Mutants of a minibinder against NiaR

The target is NiaR, a putative transcription repressor from Bacillota.

Target sequence: MNSAKRRCEIMEYLKKQNTPITGSELAEKMGVSRQVIVTDIALLRAKGEEILATPQGYVLVSSIAEMDYKATIVCKHTKDQIREELSTILELGGKIIDVTVEHPLYGELKGMLMINSFKDLEEFITRMEKTNAKPLSALTEGVHLHTIKAPQEDILKEIKHALTVQGFLIKE

Starting binder sequence: FPFSRRERILFRMLDEALDRGDDGMVDIIPTELFRLFPDDEDEIVEEINRAYRRAERRARARQ

The two are predicted to dock like this:
Amino acid sequence: MNSAKRRCEIMEYLKKQNTPITGSELAEKMGVSRQVIVTDIALLRAKGEEILATPQGYVLVSSIAEMDYKATIVCKHTKDQIREELSTILELGGKIIDVTVEHPLYGELKGMLMINSFKDLEEFITRMEKTNAKPLSALTEGVHLHTIKAPQEDILKEIKHALTVQGFLIKE
Amino acid sequence: FPFSRRERILFRMLDEALDRGDDGMVDIIPTELFRLFPDDEDEIVEEINRAYRRAERRARARQ
């Protein structure tokens, strides 16, 4: 199989997936070494394909929404309340994709969180506590947006309700 | 092939990332090479292959 055809097949395979796929799994599927896959992904990304390289493997940005409902929520709270906010979303069956702030000078600033489990949350909190880094929301006095996802629309409604009761949600 | 200074720096960074198992940098560096130097694509592919062979030889030598 020539390399251009293989890269097309990689894209077709990634489009069928809704979770990250390791370089080793792609290598097995394509009958090539992991080295060849890393180079193929790099070429695809350089040519504009929106492939995320995560610790769990490769995934298309478009696949994030393919099987799930998504919502953007506007939140306000302090840094000390970040764990409570994100835990509530996870406990109800949601996942947190990103955080966005509207900076008056720099415009929209977005950070990818990809918090899909309580393990991810603990790693995020630990990193934040150890680095003395301020979260993006500190730039706007705690006002920020999240893109969240869930397998059912009713779960998103439950999440919005819980965050409203906690006083974190300021816009639906 | 006469790679530019910037390409040579990135290839050195790739060799280091391969040796320490930095998978994040192993994904990032080739993407930047192809993005910054699109006219050198074939030569970059060949040099990446050489970088992997070098890393494999170094790993065997450590046994």
């Amino acid at each position: 199989m020539n390399s251009a055809k293989r890269r097309c097949e990689i894209m077709e395979y990634l489009k069928k997936q809704n979770t990250p796929i390791t370089g080793s799994e792609l290598a097995e599927k394509m009958g090539v070494s992991r080295q060849v896959i890393v180079t193929d992904i790099a070429l695809l990304r350089a040519k504009g394909e929106e492939i995320l390289a995560t610790p769990q493997g490769y995934v298309l940005v478009s696949s994030i929404a393919e099987m799930d409902y998504k919502a953007t929520i506007v939140c306000k709270h302090t840094k000390d309340q970040i764990r409570e906010e994100l835990s509530t979303i996870l406990e109800l069956g949601g996942k947190i994709i990103d955080v966005t702030v509207e900076h008056p000078l720099y415009g929209e600033l977005k950070g990818m969180l990809m918090i899909n489990s309580f393990k991810d949350l603990e790693e995020f909190i630990t990193r934040m506590e150890k680095t003395n880094a301020k979260p993006l929301s500190a730039l706007t006095e705690g006002v920020h947006l999240h893109t969240i996802k869930a397998p059912q629309e009713d779960i998103l409604k439950e999440i919005k309700h819980a965050l409203t009761v906690q006083g974190f949600l300021i816009k639906e | 092939f006469p790679f530019s200074r910037r390409e040579r720096i990135l290839f050195r960074m790739l060799d280091e990332a391969l040796d320490r198992g930095d998978d994040g940098m192993v994904d990032i560096i080739p993407t930047e090479l192809f993005r910054l130097f699109p006219d050198d694509e074939d030569e970059i592919v060949e040099e990446i292959n050489r970088a992997y062979r070098r890393a494999e030889r170094r790993a065997r030598a450590r046994q």

All structures and effects described here come from computer prediction, and none has been checked by experiment.

What happens when the binder's Glu41 is changed to Lys? Predicted affinity decreases sharply relative to the starting design, which remains the reference. Glu41, in helix 3, rests against the target's Leu43 and forms a salt bridge with its Lys47. The mutant cannot be placed on the target reliably, perhaps because the edit turns that attraction into repulsion.

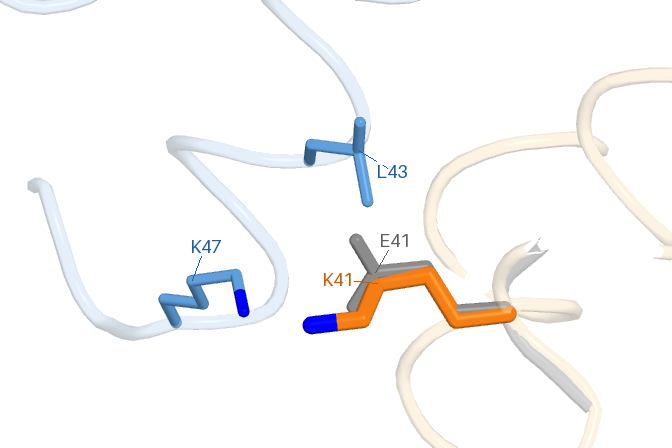
Glu41 to Lys, overlaid on the reference pose near Leu43 and Lys47, with the old side chain gray, the new one orange and target residues blue. These views use one predicted model apiece and draw its polar contacts as dashes; a bond that most other predictions lack is treated as absent in the text.

How does Asp27 to Ala, in helix 2, fare? This mutant is predicted to bind much more weakly, and its position on the target is uncertain. Asp27 lies against the target's Ala53 and Tyr58 and hydrogen-bonds to the tyrosine. A methyl group cannot make that bond, so the edit probably removes an anchor.

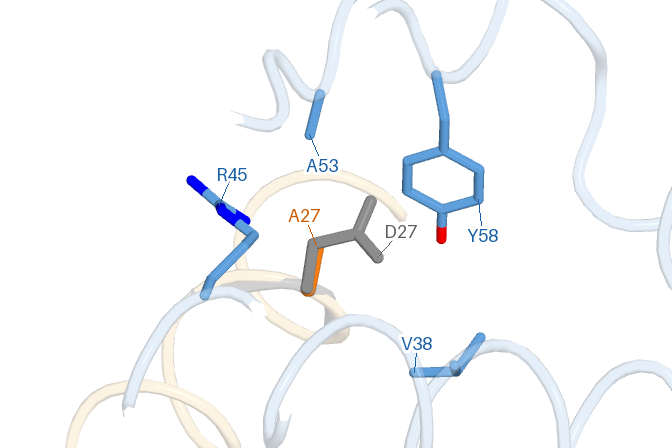
Asp27 to Ala, overlaid on the reference pose near target Ala53 and Tyr58.

What does Tyr52 to Trp do in helix 3? Predicted affinity increases, and the mutant becomes the reference. Tyrosine touches the target's Gln35, while the larger tryptophan ring also reaches its Val38, plausibly covering more nonpolar surface. Elsewhere, the binder's Asp23 gains a salt bridge with the target's Arg34.

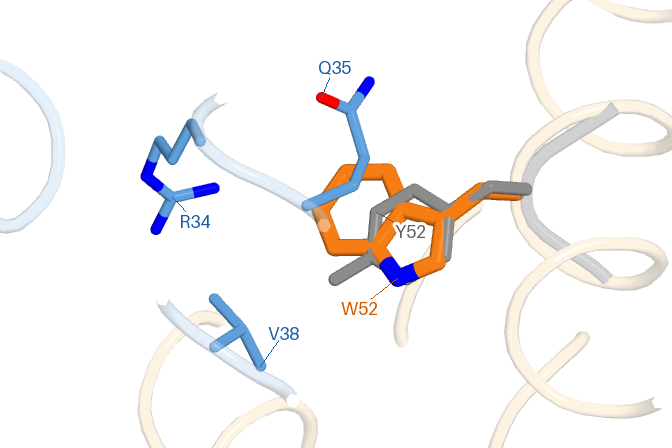
Tyr52 to Trp, with target Arg34, Gln35 and Val38.

What comes of combining Ile9 to Arg with Asp39 to Glu? The mutant is superior by the score, and both edits are carried forward. Position 9 is in helix 1 and position 39 in a loop, and neither keeps a steady contact with the target before or after. The contacts do not explain the gain, and neither edit can be credited separately.

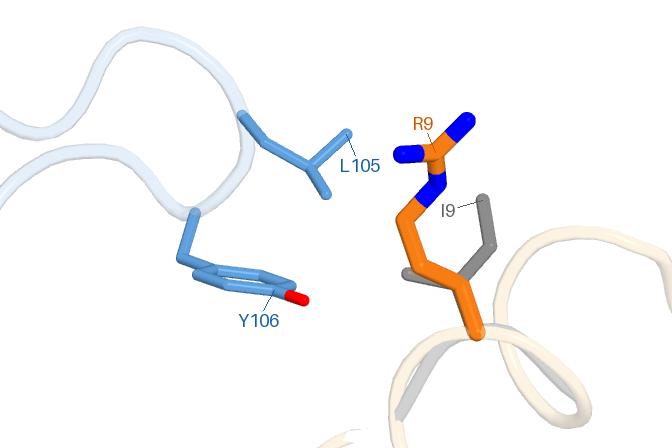
Ile9 to Arg, with the earlier binder overlaid on the mutant's pose and target Leu105 and Tyr106 drawn.

What is the effect of Ile28 to Glu, in helix 2? The mutant is predicted to bind more tightly and takes over as the reference. Isoleucine has no lasting contact with the target, whereas glutamate forms a salt bridge with the target's Arg45. The gain likely comes from putting a negative charge within reach of that positive side chain.

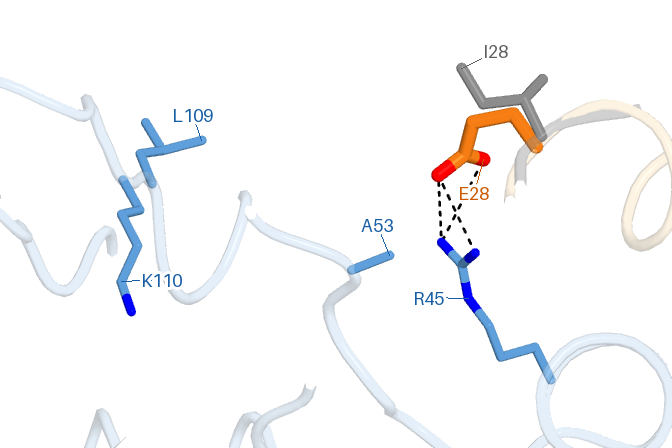
Ile28 to Glu, with target Arg45, Ala53, Leu109 and Lys110.

How does a mutant with Asp27 to Glu and Glu41 to Ser compare? It is far inferior by the score, and no dependable pose emerges. Glutamate at 27 keeps the charge but may be too long for aspartate's fit against the target's Ala53 and Tyr58. Serine at 41 may be too short to reach the target's Leu43, which Glu41 touches in the reference. Either edit could be responsible.

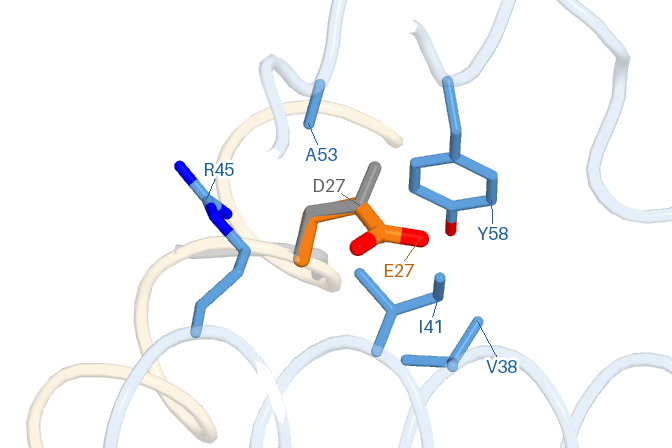
Asp27 to Glu, overlaid on the reference pose near target Arg45, Ala53 and Tyr58.

What follows from Glu28 to Ile together with Arg35 to Trp? Predicted affinity decreases steeply. Restoring isoleucine removes the salt bridge to the target's Arg45, which probably explains part of the loss. The binder's Arg35, also in helix 2, touches the target's Ala46 and sits near the like charge of Arg45. Tryptophan keeps the Ala46 contact without that charge, but its own effect cannot be separated.

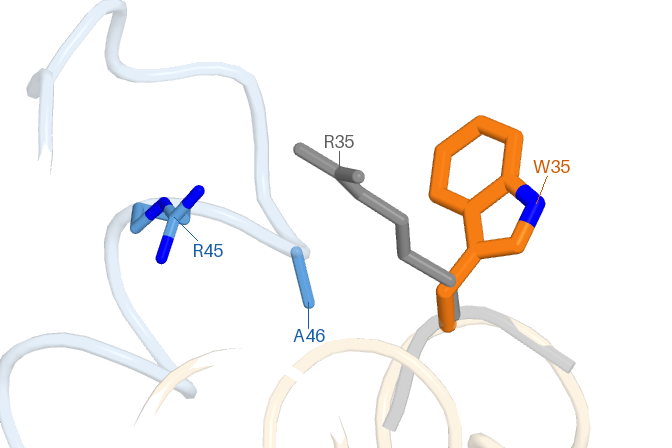
Arg35 to Trp, with target Arg45 and Ala46.

And if the pair is Glu28 to Gln and Arg35 to Glu? The mutant is predicted to bind far more weakly. Gln28 makes no steady target contact, and the binder's Thr31 loses its hydrogen bond to the target's Arg45. Glu35 still touches the target's Ala46 but forms no salt bridge with Arg45, so moving the negative charge from 28 to 35 does not recreate the pairing.

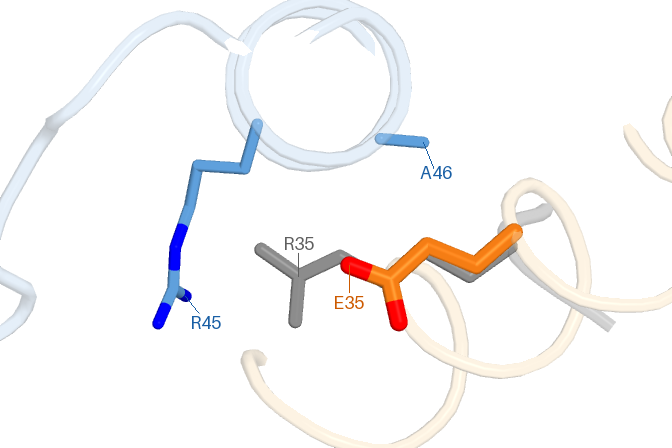
Arg35 to Glu, with target Arg45 and Ala46.

Where does Thr31 to His, in helix 2, leave the design? Predicted affinity decreases. Threonine sits against the target's Ala42 and hydrogen-bonds to its Arg45. Histidine spreads across Ala42, Arg45 and Ala46 but lacks that bond. A small, well-placed hydroxyl appears to be worth more here than broader contact.

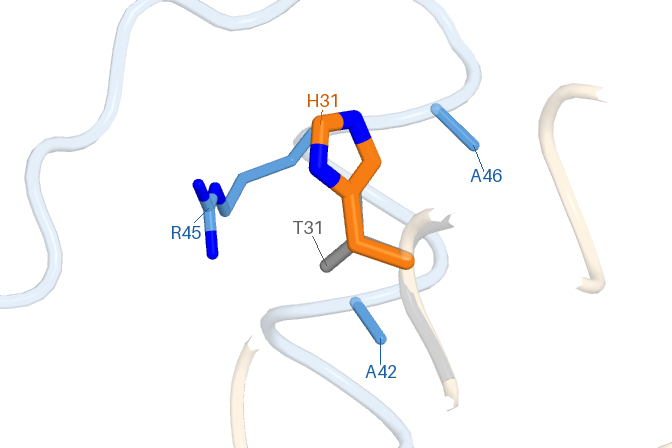
Thr31 to His, with target Ala42, Arg45 and Ala46.

What results from Phe34 to Val plus Arg35 to Glu? By the score this mutant is greatly inferior, and the prediction settles on no trustworthy pose. Phe34, in helix 2, covers a largely nonpolar patch formed by the target's Thr39, Ala42 and Leu43, which valine is probably too small to span. The charge reversal at 35, beside the target's Ala46, may also contribute.

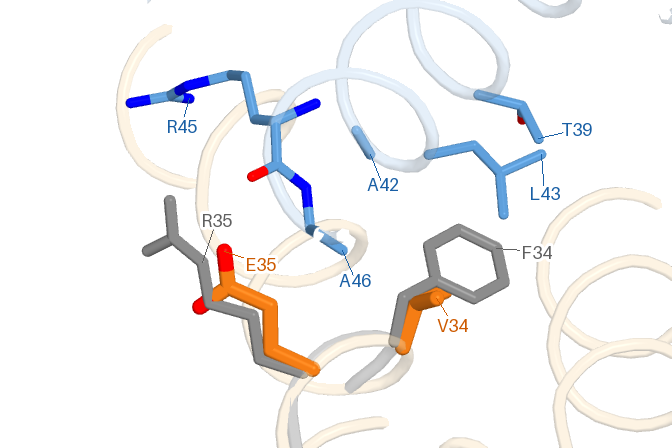
Phe34 to Val and Arg35 to Glu, overlaid on the reference pose near target Thr39, Ala42, Leu43, Arg45 and Ala46.

What does Glu28 to Gln do on its own? The mutant is predicted to bind more weakly. Glutamine is about the size of glutamate but neutral, and the salt bridge with the target's Arg45 fades to a glancing contact, which points to charge as the useful feature. The loss is smaller than when Arg35 to Glu accompanies this edit, suggesting that Glu35 carries its own cost in that pair.

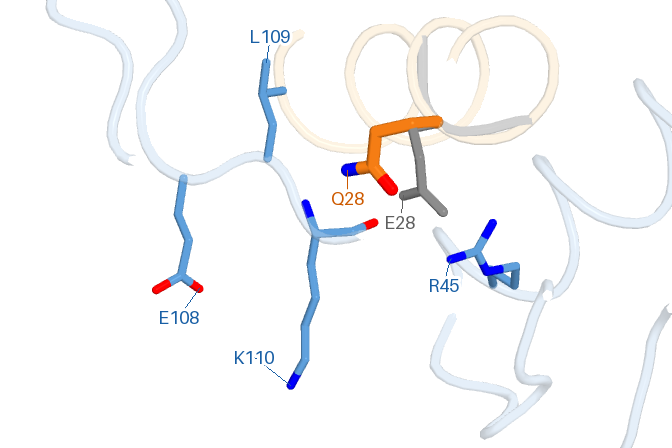
Glu28 to Gln, with the earlier binder overlaid on the mutant's pose and target Arg45, Glu108, Leu109 and Lys110 drawn.

How does the design respond to Pro30 to Val, in helix 2? Predicted affinity is essentially unchanged, and the reference keeps its proline. Pro30 only grazes the target's Ala42, while valine rests more fully against it. The added nonpolar contact seems to be tolerated without offering a clear advantage.

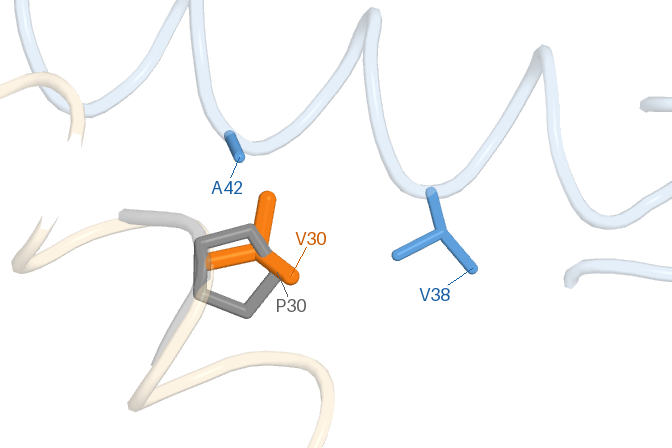
Pro30 to Val, with the earlier binder overlaid on the mutant's pose and target Val38 and Ala42 drawn.

What about Thr31 to Met along with Trp52 to Thr? A large decrease in affinity is predicted. Methionine touches the target's Ala42, Arg45 and Ala46 but gives up threonine's hydrogen bond to Arg45. Thr52 keeps contact with the target's Gln35 and loses Val38. The binder also shifts, bringing its Phe34 against Ala46. Each edit removes a plausibly useful interaction, so the loss cannot be assigned to just one.

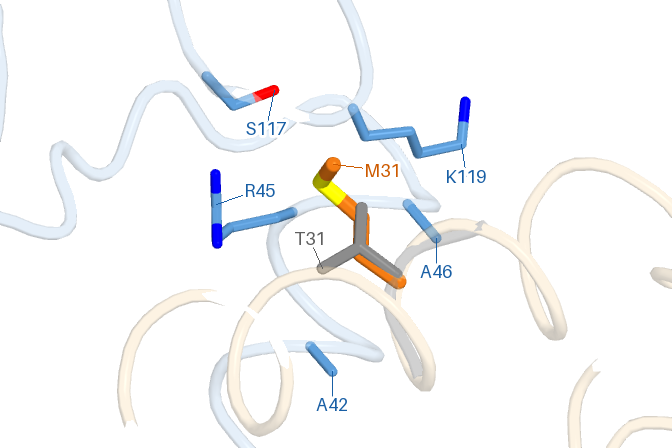
Thr31 to Met, with the earlier binder overlaid on the mutant's pose and target Ala42, Arg45 and Ala46 drawn.

How do Phe34 to Leu and Arg35 to Phe work together? The mutant is predicted to bind much more weakly. Leucine retains the target's Ala42 and Leu43 but misses Thr39, and Phe35 only brushes the target's Ala46. The binder's Val45 now meets Thr39 and Leu43, apparently without making up the difference. Hydrophobic character alone seems insufficient at this pair of positions, though their separate effects are unknown.

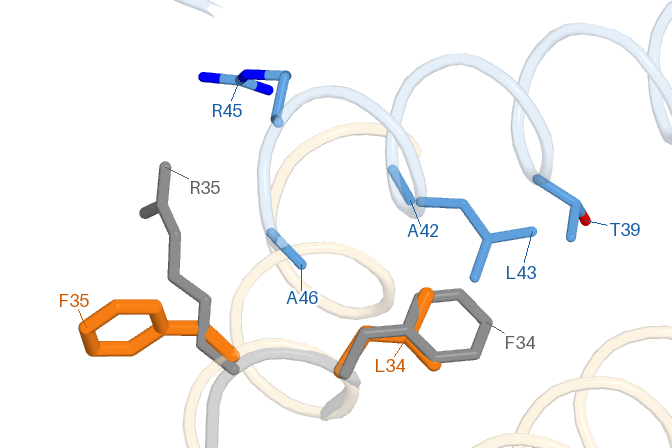
Phe34 to Leu and Arg35 to Phe, with target Thr39, Ala42, Leu43, Arg45 and Ala46.

What is the outcome of Thr31 to Glu? The mutant is far inferior by the score. Glutamate touches the target's Ala42, Arg45 and Ala46 and replaces threonine's hydrogen bond with a salt bridge to Arg45, so the contacts alone do not account for the drop. Like histidine and methionine, however, it is larger than threonine and may crowd a spot where the two proteins sit close together.

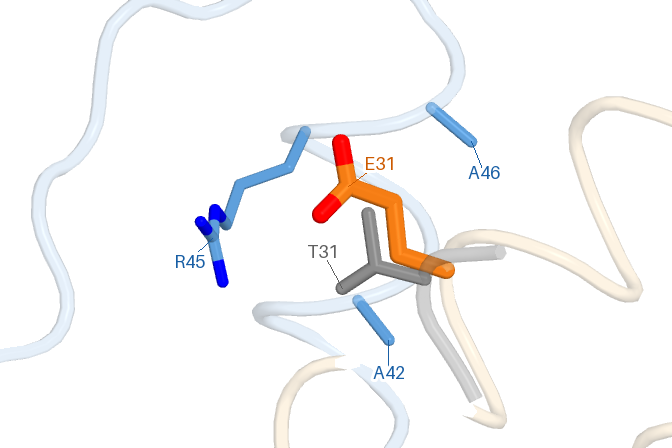
Thr31 to Glu, with target Ala42, Arg45 and Ala46.

How does Glu28 to Arg turn out? Predicted affinity decreases greatly. The salt bridge with the target's Arg45 disappears, and Arg28 finds no stable partner on the target. The pose moves, and the binder's Thr31 loses its hydrogen bond to Arg45. Repulsion between the arginines would explain why this edit costs more than neutral glutamine does.

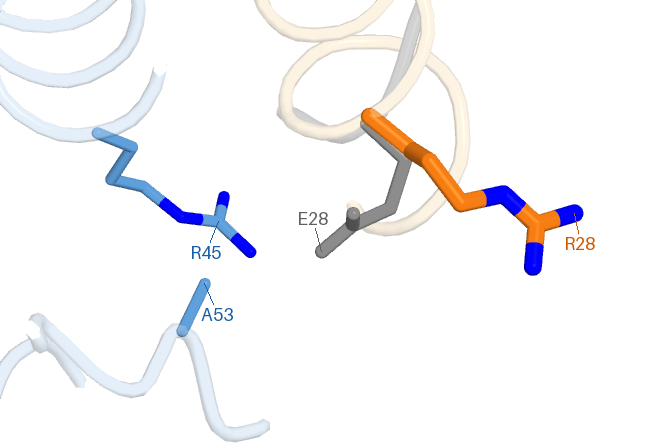
Glu28 to Arg, with target Arg45 and Ala53.

What happens with Asp27 to Met and Arg35 to Leu? This mutant is predicted to bind far more weakly. Methionine touches the target's Val38, Ile41, Ala42, Arg45 and Tyr58, but loses the Ala53 contact and the hydrogen bond to Tyr58. Leu35 hardly reaches the target's Ala46. The binder's Asp23 and Thr31 also lose their links to the target's Arg34 and Arg45, respectively. The added nonpolar contact seems a poor trade for these polar bonds, although either edit may contribute to the loss.

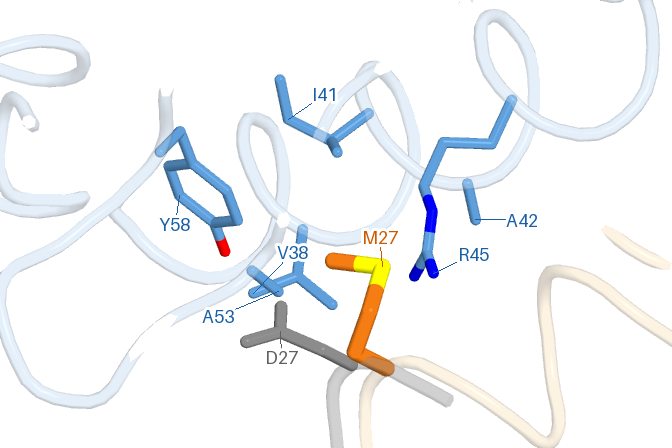
Asp27 to Met, with target Val38, Ile41, Ala42, Arg45, Ala53 and Tyr58.

The best design overall carries Ile9 to Arg, Ile28 to Glu, Asp39 to Glu and Tyr52 to Trp. It is predicted to bind much more tightly than the starting design, with a confidently modelled interface.

Final binder sequence: FPFSRRERRLFRMLDEALDRGDDGMVDEIPTELFRLFPEDEDEIVEEINRAWRRAERRARARQ

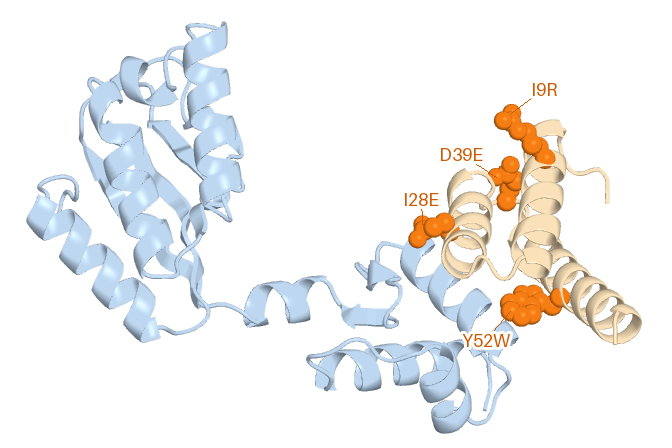
The whole final complex, with the target pale blue, the binder pale orange and the side chains that differ from the start as orange spheres.

Against NiaR, the predictions favor an interface carried by binder helices 2 and 3. On helix 2, they favor a short acidic Asp27 bonded to the target's Tyr58, a negatively charged Glu28 paired with its Arg45, and a compact Thr31 that hydrogen-bonds to the same arginine. Asp23 adds a salt bridge with the target's Arg34, though it is never edited. The aromatic Phe34 covers the target's Thr39, Ala42 and Leu43, and Arg35 touches its Ala46. Both are best retained, with the caution that they are only ever changed in double mutants.

On helix 3, the predictions favor a large tryptophan ring at 52 against the target's Gln35 and Val38, and glutamate over lysine at 41, beside its Leu43. The binder's Asn49, also unedited, hydrogen-bonds to Gln35. Arg9 and Glu39 are favored as a pair for reasons the contacts do not reveal, while position 30 accepts proline or valine.

The predictions argue against positive charge at 28 or 41, neutralizing 28, enlarging 31 and giving up the aspartate at 27. Extra contact is no guarantee of a gain, especially when it displaces a hydrogen bond to the target's Arg45 or Tyr58.